Biochemist: The target is an ABM domain-containing protein from Actinomycetes.

Its sequence: MKVMTEVSAIVEPGQEADLLDGFRRLLAEPRPDGLERTELLRGRDGAWRVQTLWRDQVALDQMRAAPEPPAAPRLFRQVGADPVLEVFRVEASTTDET

The starting minibinder: GFEELLEEILEEIYEYAKDPGEWYGPVIERLADDNPEFVKKMDRLARIVKEEKIDNKLASLLLANYKRYKKKRAEKGGGSSAENQ

Here is the predicted structure of the unmutated complex.
């Protein structure tokens, strides 16, 4: 059962470039085990989200038990935002055959 | 058994976390400070993993966090002699 994490915040216009740069630096780092996909999304009115698809709950738990704090909430805090974290089970997708 | 104990520990961490995304290191520290039964479960997990030579990445990560907690407490416990209060 795949799991999706969503980390979202309102980001001040003057900090959006730094947010994007920070996310790109995270993408250059070694991928955590079990991370299948991660995307930085820009919405309306300063809303931003990092959505990450994890292979399963065990992969997510391993990331949260790592010696370093989770990267996505830290990314938002580094630009002065106050992130909200949510976790979802993936109940259906276009790749359900796997 | 090992799997049941690991699940019990994870459930306590989930319930004690301030939000669904909290980093587990601080959660384990707070939970161990507040709940002696959790400490007993972590000590038992450590013993089972060693004695049965269990190769489980999540258990290893949780135990690493717990060992750091115990080291911190041993350093503070060393300072808890009657010499300063």
């Amino acid at each position: 059962m795949k799991v999706m994490t969503e980390v979202s915040a309102i980001v001040e216009p003057g900090q959006e470039a730094d947010l994007l740069d920070g996310f790109r630096r995270l993408l250059a780092e070694p991928r955590p085990d079990g991370l299948e996909r991660t995307e930085l999304l820009r919405g309306r009115d300063g809303a931003w989200r990092v959505q990450t698809l994890w292979r399963d709950q065990v992969a997510l738990d391993q990331m949260r038990a790592a010696p370093e704090p989770p990267a996505a909430p830290r990314l938002f805090r580094q630009v002065g935002a106050d992130p909200v974290l949510e976790v979802f089970r993936v109940e259906a997708s276009t790749t359900d055959e796997t | 058994g090992f799997e049941e104990l690991l699940e019990e520990i994870l459930e306590e961490i989930y319930e004690y976390a301030k939000d669904p995304g909290e980093w587990y290191g601080p959660v384990i520290e707070r939970l161990a400070d507040d709940n002696p039964e959790f400490v007993k479960k972590m000590d038992r997990l450590a013993r089972i993993v060693k004695e049965e030579k269990i190769d489980n990445k999540l258990a290893s990560l949780l135990l690493a966090n717990y060992k750091r907690y115990k080291k911190k407490r041993a350093e503070k416990g060393g300072g808890s002699s009657a010499e300063n209060q």

Structural biologist: All structures here, and all verdicts on whether a mutation helps, harms or preserves binding, are computed rather than measured.

Biochemist: How does the binder fare with tryptophan 23 to phenylalanine and lysine 57 to valine?

Structural biologist: It scores far below the starting design. Trp23 originally lies against the target's Pro67 to Pro70 loop and hydrogen bonds to the backbone of Ala66 and Glu68, while Lys57 forms a salt bridge with target Asp33. Phenylalanine lacks the indole NH and valine the charge, so either loss could matter, but the candidate cannot be placed reliably on the target.

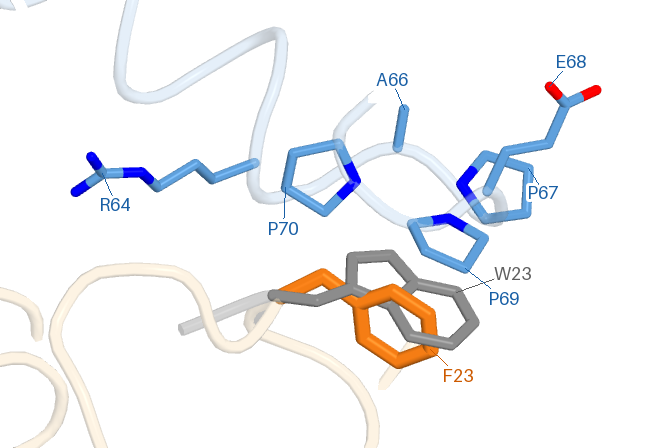
Tryptophan 23 to phenylalanine, with the old side chain gray, the new one orange and target residues, including Ala66 to Pro70, blue. The close-ups each come from a single predicted structure, whose polar contacts are dashed; some don't hold up in repeat predictions, and the text doesn't count them.

Biochemist: What about tyrosine 24 to aspartate with leucine 58 to methionine?

Structural biologist: The modelled interaction gets much weaker, and no convincing complex emerges. Tyr24 normally hydrogen bonds to target Asp61 and rests against Asp61, Arg64 and Ala65, while Leu58 covers target Asp61 and Gln62. Aspartate removes the ring and may repel Asp61.

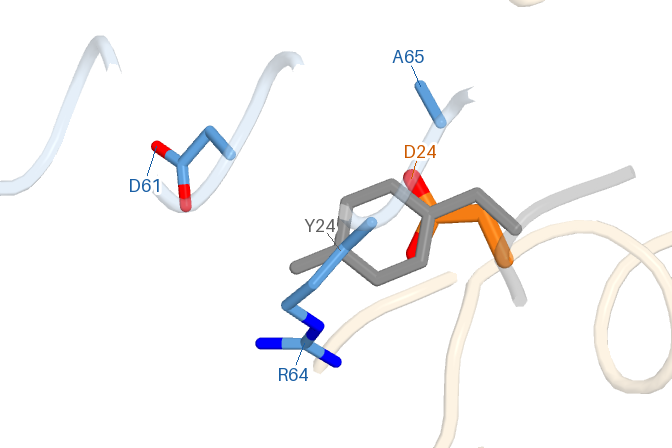
Tyrosine 24 to aspartate beside target Asp61, Arg64 and Ala65.

Biochemist: And tyrosine 14 to alanine with tyrosine 24 to lysine?

Structural biologist: This candidate underperforms badly in silico. Both tyrosines pack against target Asp61 and hydrogen bond to it. Lysine could in principle pair with that carboxylate, but apparently cannot make up for losing the rings, and the binder's placement becomes uncertain.

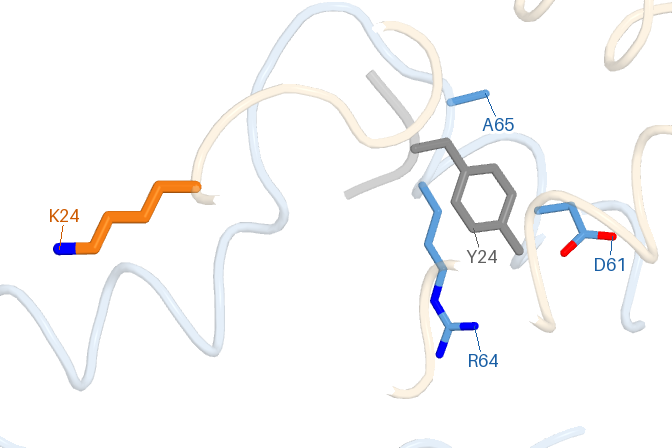
Tyrosine 24 to lysine, overlaid on the earlier pose, with target Asp61, Arg64 and Ala65.

Biochemist: What comes of proline 20 to threonine and leucine 58 to glutamate?

Structural biologist: They are predicted to diminish binding sharply, leaving no trustworthy geometry. Pro20 makes a backbone hydrogen bond to target Arg64, and threonine may loosen its loop. Glutamate would put a negative charge where Leu58 meets the target's acidic Asp61.

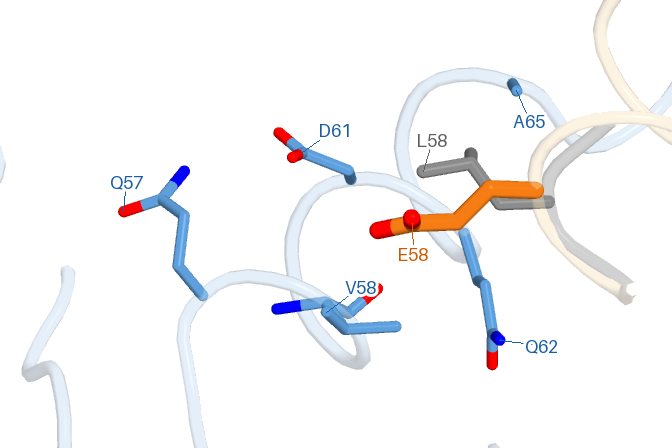
Leucine 58 to glutamate, overlaid on the earlier pose, near target Asp61 and Gln62.

Biochemist: How about glycine 25 to glutamate and arginine 68 to glutamine?

Structural biologist: The pair is far inferior by the score, with no settled docking. Gly25 only brushes target Arg64, and Arg68 only brushes target Pro67, so the contacts do not explain the drop.

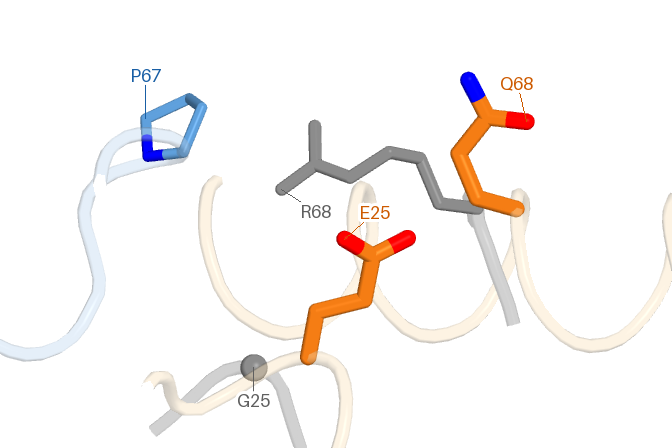
Glycine 25 to glutamate and arginine 68 to glutamine, with target Pro67.

Biochemist: What happens with glutamate 22 to phenylalanine and leucine 58 to histidine?

Structural biologist: The candidate scores far below the incumbent, still the starting design. Glu22 hardly reaches target Arg64, whereas Leu58 sits against target Asp61 and Gln62. A polar ring may fit poorly in leucine's place, though without a dependable structure neither mutation can be singled out.

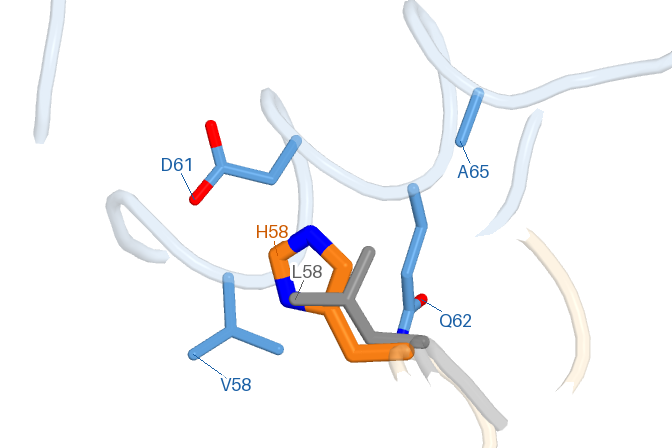
Leucine 58 to histidine, overlaid on the earlier pose, near target Asp61, Gln62 and Ala65.

Biochemist: And tyrosine 14 to aspartate with tryptophan 23 to leucine?

Structural biologist: Predicted binding falls steeply, and the complex is poorly defined. Aspartate would face target Asp61 with a like charge in place of tyrosine's hydrogen bond. Leucine offers the target's proline-rich loop neither tryptophan's broad face nor its side-chain donor.

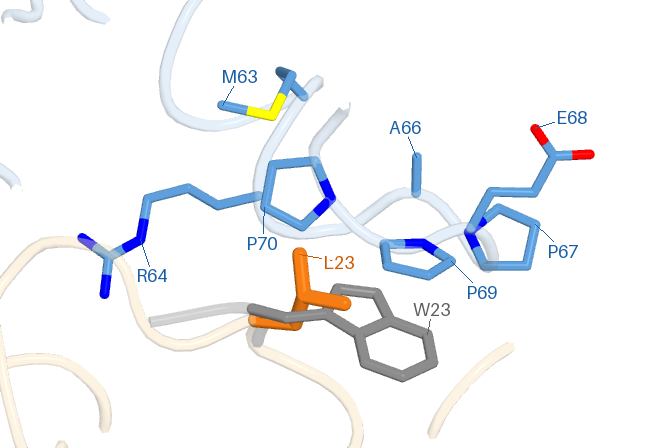
Tryptophan 23 to leucine beside target Ala66 to Pro70.

Biochemist: What do proline 20 to isoleucine and leucine 61 to isoleucine do?

Structural biologist: They make the modelled interaction much weaker, with no clear binding mode. Leu61 packs against target Gln62 and Ala65, and isoleucine, branching closer to the backbone, may suit that helical site less well. Losing Pro20 could also unsettle the backbone bond to target Arg64.

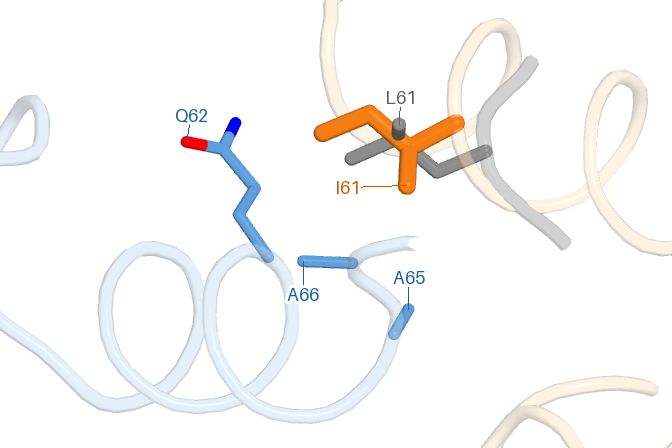
Leucine 61 to isoleucine near target Gln62, Ala65 and Ala66.

Biochemist: How does lysine 57 to isoleucine with leucine 58 to lysine compare?

Structural biologist: It underperforms heavily in silico and finds no reliable position. Isoleucine cannot keep the salt bridge to target Asp33. A lysine next door probably cannot take it over, since neighbouring helical residues point different ways, and it replaces the leucine lying against target Asp61 and Gln62.

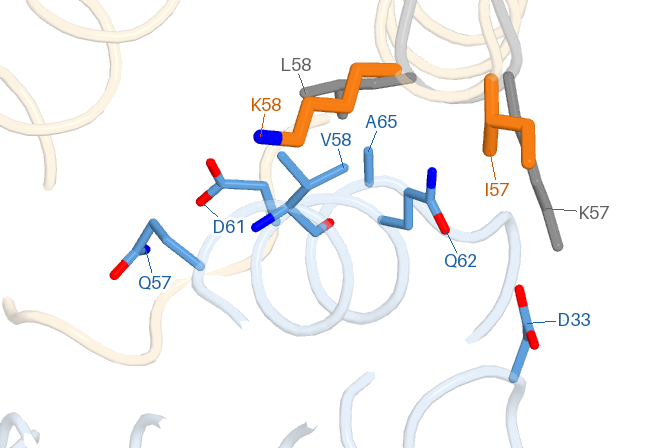
Leucine 58 to lysine and lysine 57 to isoleucine, overlaid on the earlier pose, with target Asp33, Asp61 and Gln62.

Biochemist: What about leucine 6 to phenylalanine and glycine 21 to methionine?

Structural biologist: This candidate outperforms the starting design in silico and becomes the incumbent. Gly21 only grazes the target, but Met21 reaches its Thr5, Val7, Pro73 and Leu85, a largely nonpolar patch suited to a flexible hydrophobic side chain. Nearby, Pro20 gains packing against target Val87, and binder Asp19 and Glu22 gain backbone hydrogen bonds to target Arg64. Position 6 has no lasting contact before or after, so methionine is the likelier cause, though both mutations carry forward together.

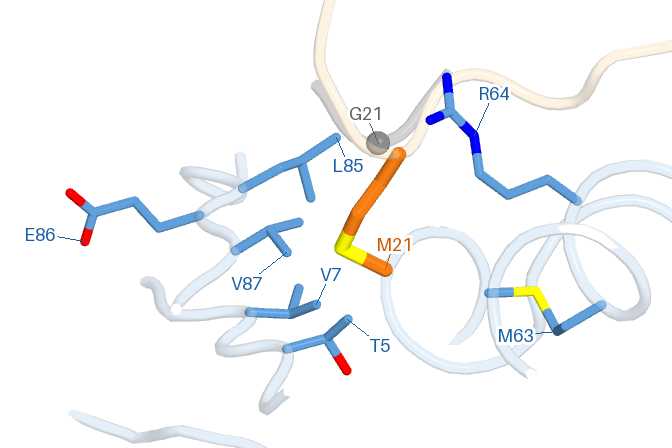
Glycine 21 to methionine with target Thr5, Val7, Arg64, Leu85 and Val87.

Biochemist: And tyrosine 14 to arginine, alanine 46 to glutamate and leucine 61 to glutamine?

Structural biologist: Together they score above the incumbent, and all are kept. Tyr14, by now just skimming target Arg64, gives way to an arginine that forms a salt bridge with target Asp61. Gln61 retains leucine's packing against target Gln62 and Ala65 and adds a hydrogen bond to the Gln62 backbone. Position 46 makes no steady contact, and Tyr24 loses a hydrogen bond to target Arg64. The charge pairing plausibly helps, but is not isolated.

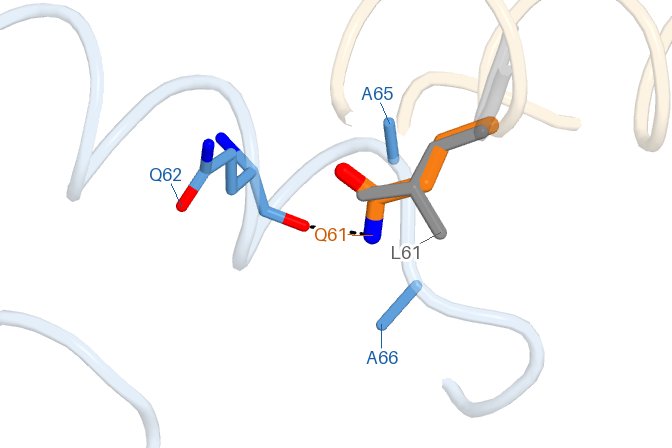
Leucine 61 to glutamine beside target Gln62, Ala65 and Ala66.

Biochemist: What follows from leucine 58 to phenylalanine and arginine 68 to glutamate?

Structural biologist: The result is far inferior by the score, and its docking is uncertain. Phenylalanine may crowd the spot where Leu58 meets target Asp61 and Gln62. Arg68 scarcely touches target Pro67, but reversing its charge could be unfavorable near the target's Glu68.

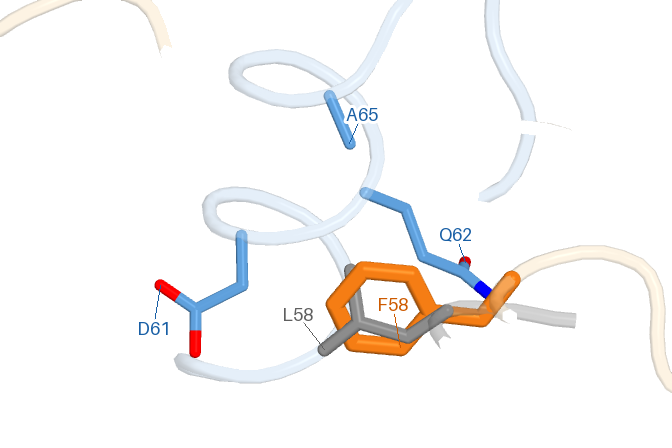
Leucine 58 to phenylalanine near target Asp61, Gln62 and Ala65.

Biochemist: How about proline 20 to leucine with tyrosine 24 to glutamate?

Structural biologist: They are predicted to diminish binding greatly, yielding no credible arrangement. Pro20 now contacts both Arg64 and Val87 of the target, and leucine would give up its backbone restraint. Glutamate, like aspartate earlier, would put an acid where the tyrosine bonds to target Asp61.

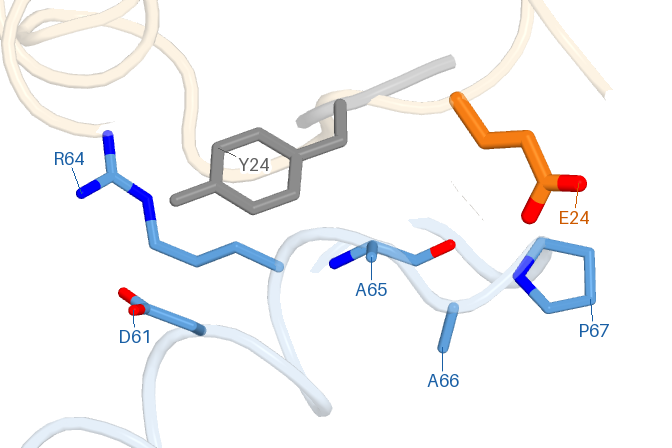
Tyrosine 24 to glutamate with target Asp61, Arg64 and Ala65.

Biochemist: And aspartate 19 to leucine with leucine 62 to glycine?

Structural biologist: That scores far below the incumbent and cannot be positioned with confidence. Asp19 bonds through its backbone to target Arg64, and Leu62 only grazes target Ala65. The cost may lie within the binder, through a reshaped loop or a helix destabilized by glycine.

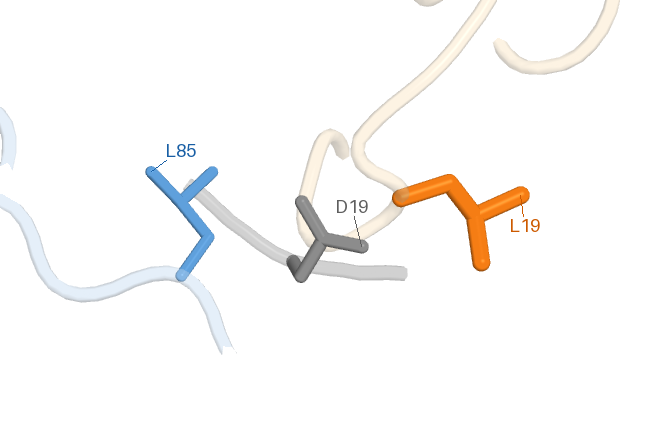
Aspartate 19 to leucine beside target Leu85.

Biochemist: What do tyrosine 24 to tryptophan and lysine 57 to alanine give?

Structural biologist: A much weaker modelled interaction. Trp24 still packs against target Asp61, Arg64 and Ala65 and keeps the backbone bond with Arg64, but the hydrogen bond to Asp61 disappears. Lys57 is only marginally in touch with target Asp33 and Gln62 in this incumbent, and alanine just brushes Gln62. That suggests tyrosine's hydroxyl matters, although the lost charge may contribute.

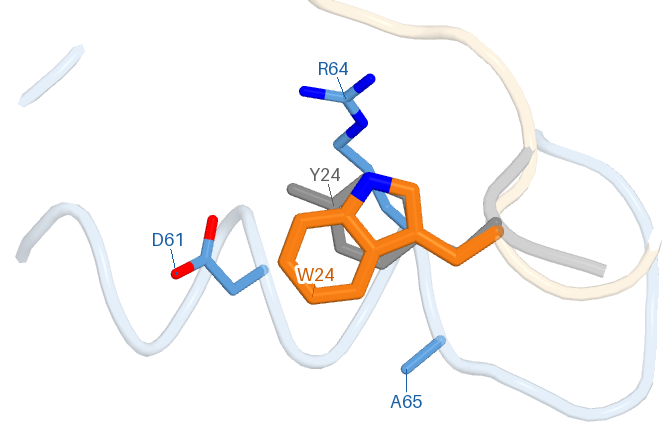
Tyrosine 24 to tryptophan beside target Asp61, Arg64 and Ala65.

Biochemist: What about arginine 14 to tyrosine, tyrosine 24 to isoleucine and glycine 25 to proline?

Structural biologist: This candidate underperforms in silico. Position 14 trades its salt bridge with target Asp61 for a hydrogen bond and packing. Ile24 holds on to target Arg64 and Ala65 but loses Asp61, Pro25 makes only glancing contacts, and Asp19 loses its backbone bond to target Arg64. A poorer hold on Asp61 is one reasonable reading.

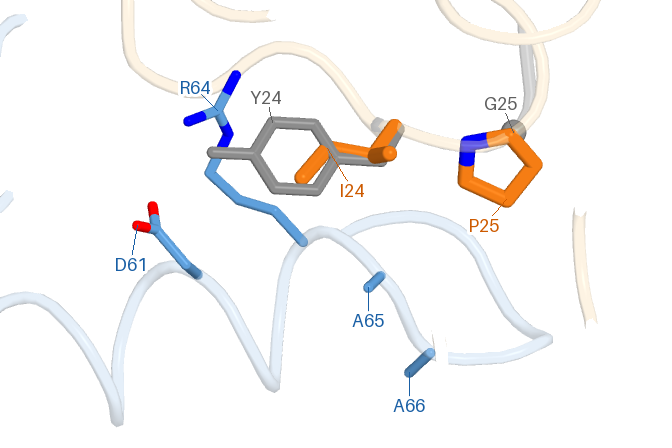
Tyrosine 24 to isoleucine and glycine 25 to proline, with target Asp61, Arg64, Ala65 and Ala66.

Biochemist: How do lysine 57 to tyrosine and leucine 58 to glycine fare?

Structural biologist: They score far below the incumbent. Tyr57 finds no stable contact, and Gly58 leaves only a faint touch on target Gln62. The binder seems to shift: its Glu7, Leu10 and Arg14 gain packing against target Val58, Gln62 and Asp61, respectively. Meanwhile Asp19 and Pro20 lose their bonds to target Arg64, and Pro20 leaves target Val87.

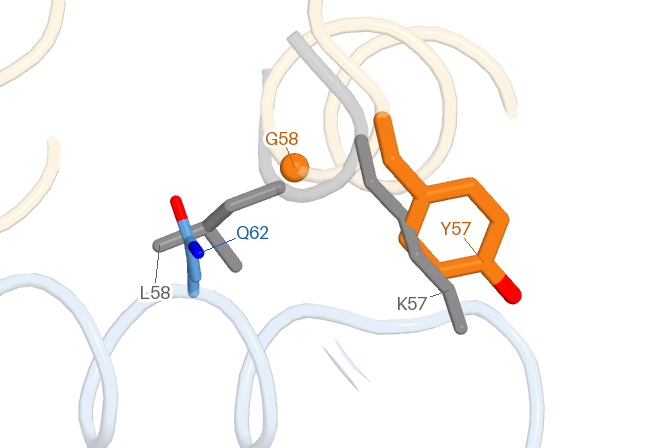
Leucine 58 to glycine and lysine 57 to tyrosine near target Gln62, with the old binder overlaid on the new pose.

Biochemist: And proline 26 to alanine with glutamine 61 to leucine?

Structural biologist: The pair is superior by the score and gives the new incumbent. The restored Leu61 packs against target Gln62 and Ala65 without glutamine's hydrogen bond, so that bond appears dispensable. Position 26 has no persistent target contact either way. Alanine may favor the binder's second helix, but the contacts do not account for the gain.

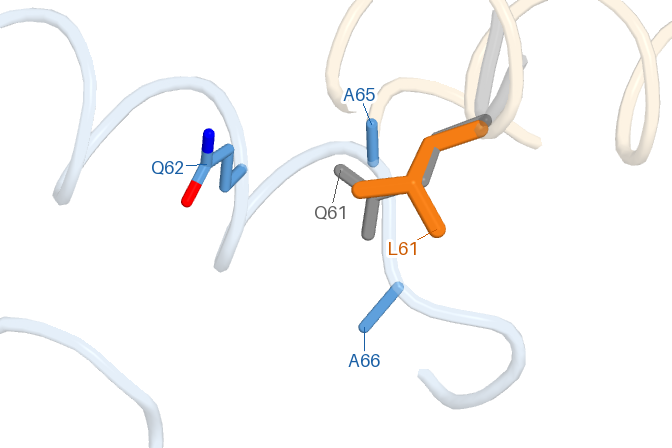
Glutamine 61 to leucine beside target Gln62, Ala65 and Ala66.

Biochemist: What happens with leucine 58 to phenylalanine and asparagine 65 to leucine?

Structural biologist: The modelled interaction gets far weaker. Phe58 packs against target Asp61, Gln62 and Ala65, while Leu65 replaces asparagine's hydrogen bond to the target's Ala65 backbone with packing. Binder Arg68 gains a bond to the backbone of target Pro67, but Lys57 loses its packing on target Gln62. The bulky ring, the missing amide or both may be responsible.

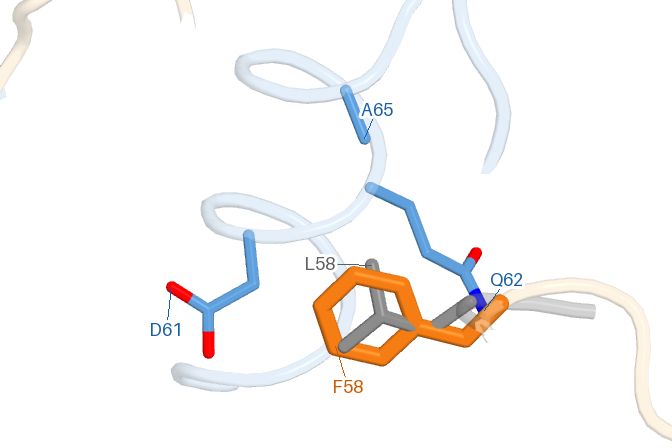
Leucine 58 to phenylalanine with target Asp61, Gln62 and Ala65.

Biochemist: Which design comes out best overall?

Structural biologist: The incumbent, which scores far above the start and has a confidently predicted interface. It carries leucine 6 to phenylalanine, tyrosine 14 to arginine, glycine 21 to methionine, proline 26 to alanine and alanine 46 to glutamate.

Its sequence: GFEELFEEILEEIREYAKDPMEWYGAVIERLADDNPEFVKKMDRLERIVKEEKIDNKLASLLLANYKRYKKKRAEKGGGSSAENQ

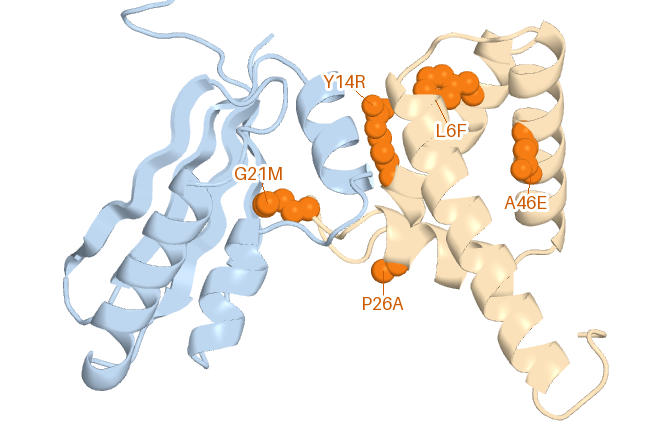
The final complex, with the target pale blue, the binder pale orange and side chains that differ from the start as orange spheres.

Biochemist: So what does this target want from a binder?

Structural biologist: The predictions favor surrounding the target's helical stretch from Asp61 to Ala65. That means a positive Arg14 and the hydroxyl of Tyr24 for target Asp61, and the backbone of binder residues 19, 20, 22 and 24 for target Arg64. Leucines at binder positions 58 and 61 supply packing, and the Asn65 amide bonds to the target's Ala65 backbone. Around this core, hydrophobic Met21 covers the target patch containing Val7 and Leu85, Trp23 offers a broad ring and a donor to the proline-rich loop, and Lys57 pairs with target Asp33.

They disfavor acids facing target Asp61, replacing binder Pro20, Trp23 or Tyr24, removing the charge of Lys57, and changing the size, shape or polarity of Leu58. Because every candidate combines mutations, each preference at a single position remains an inference.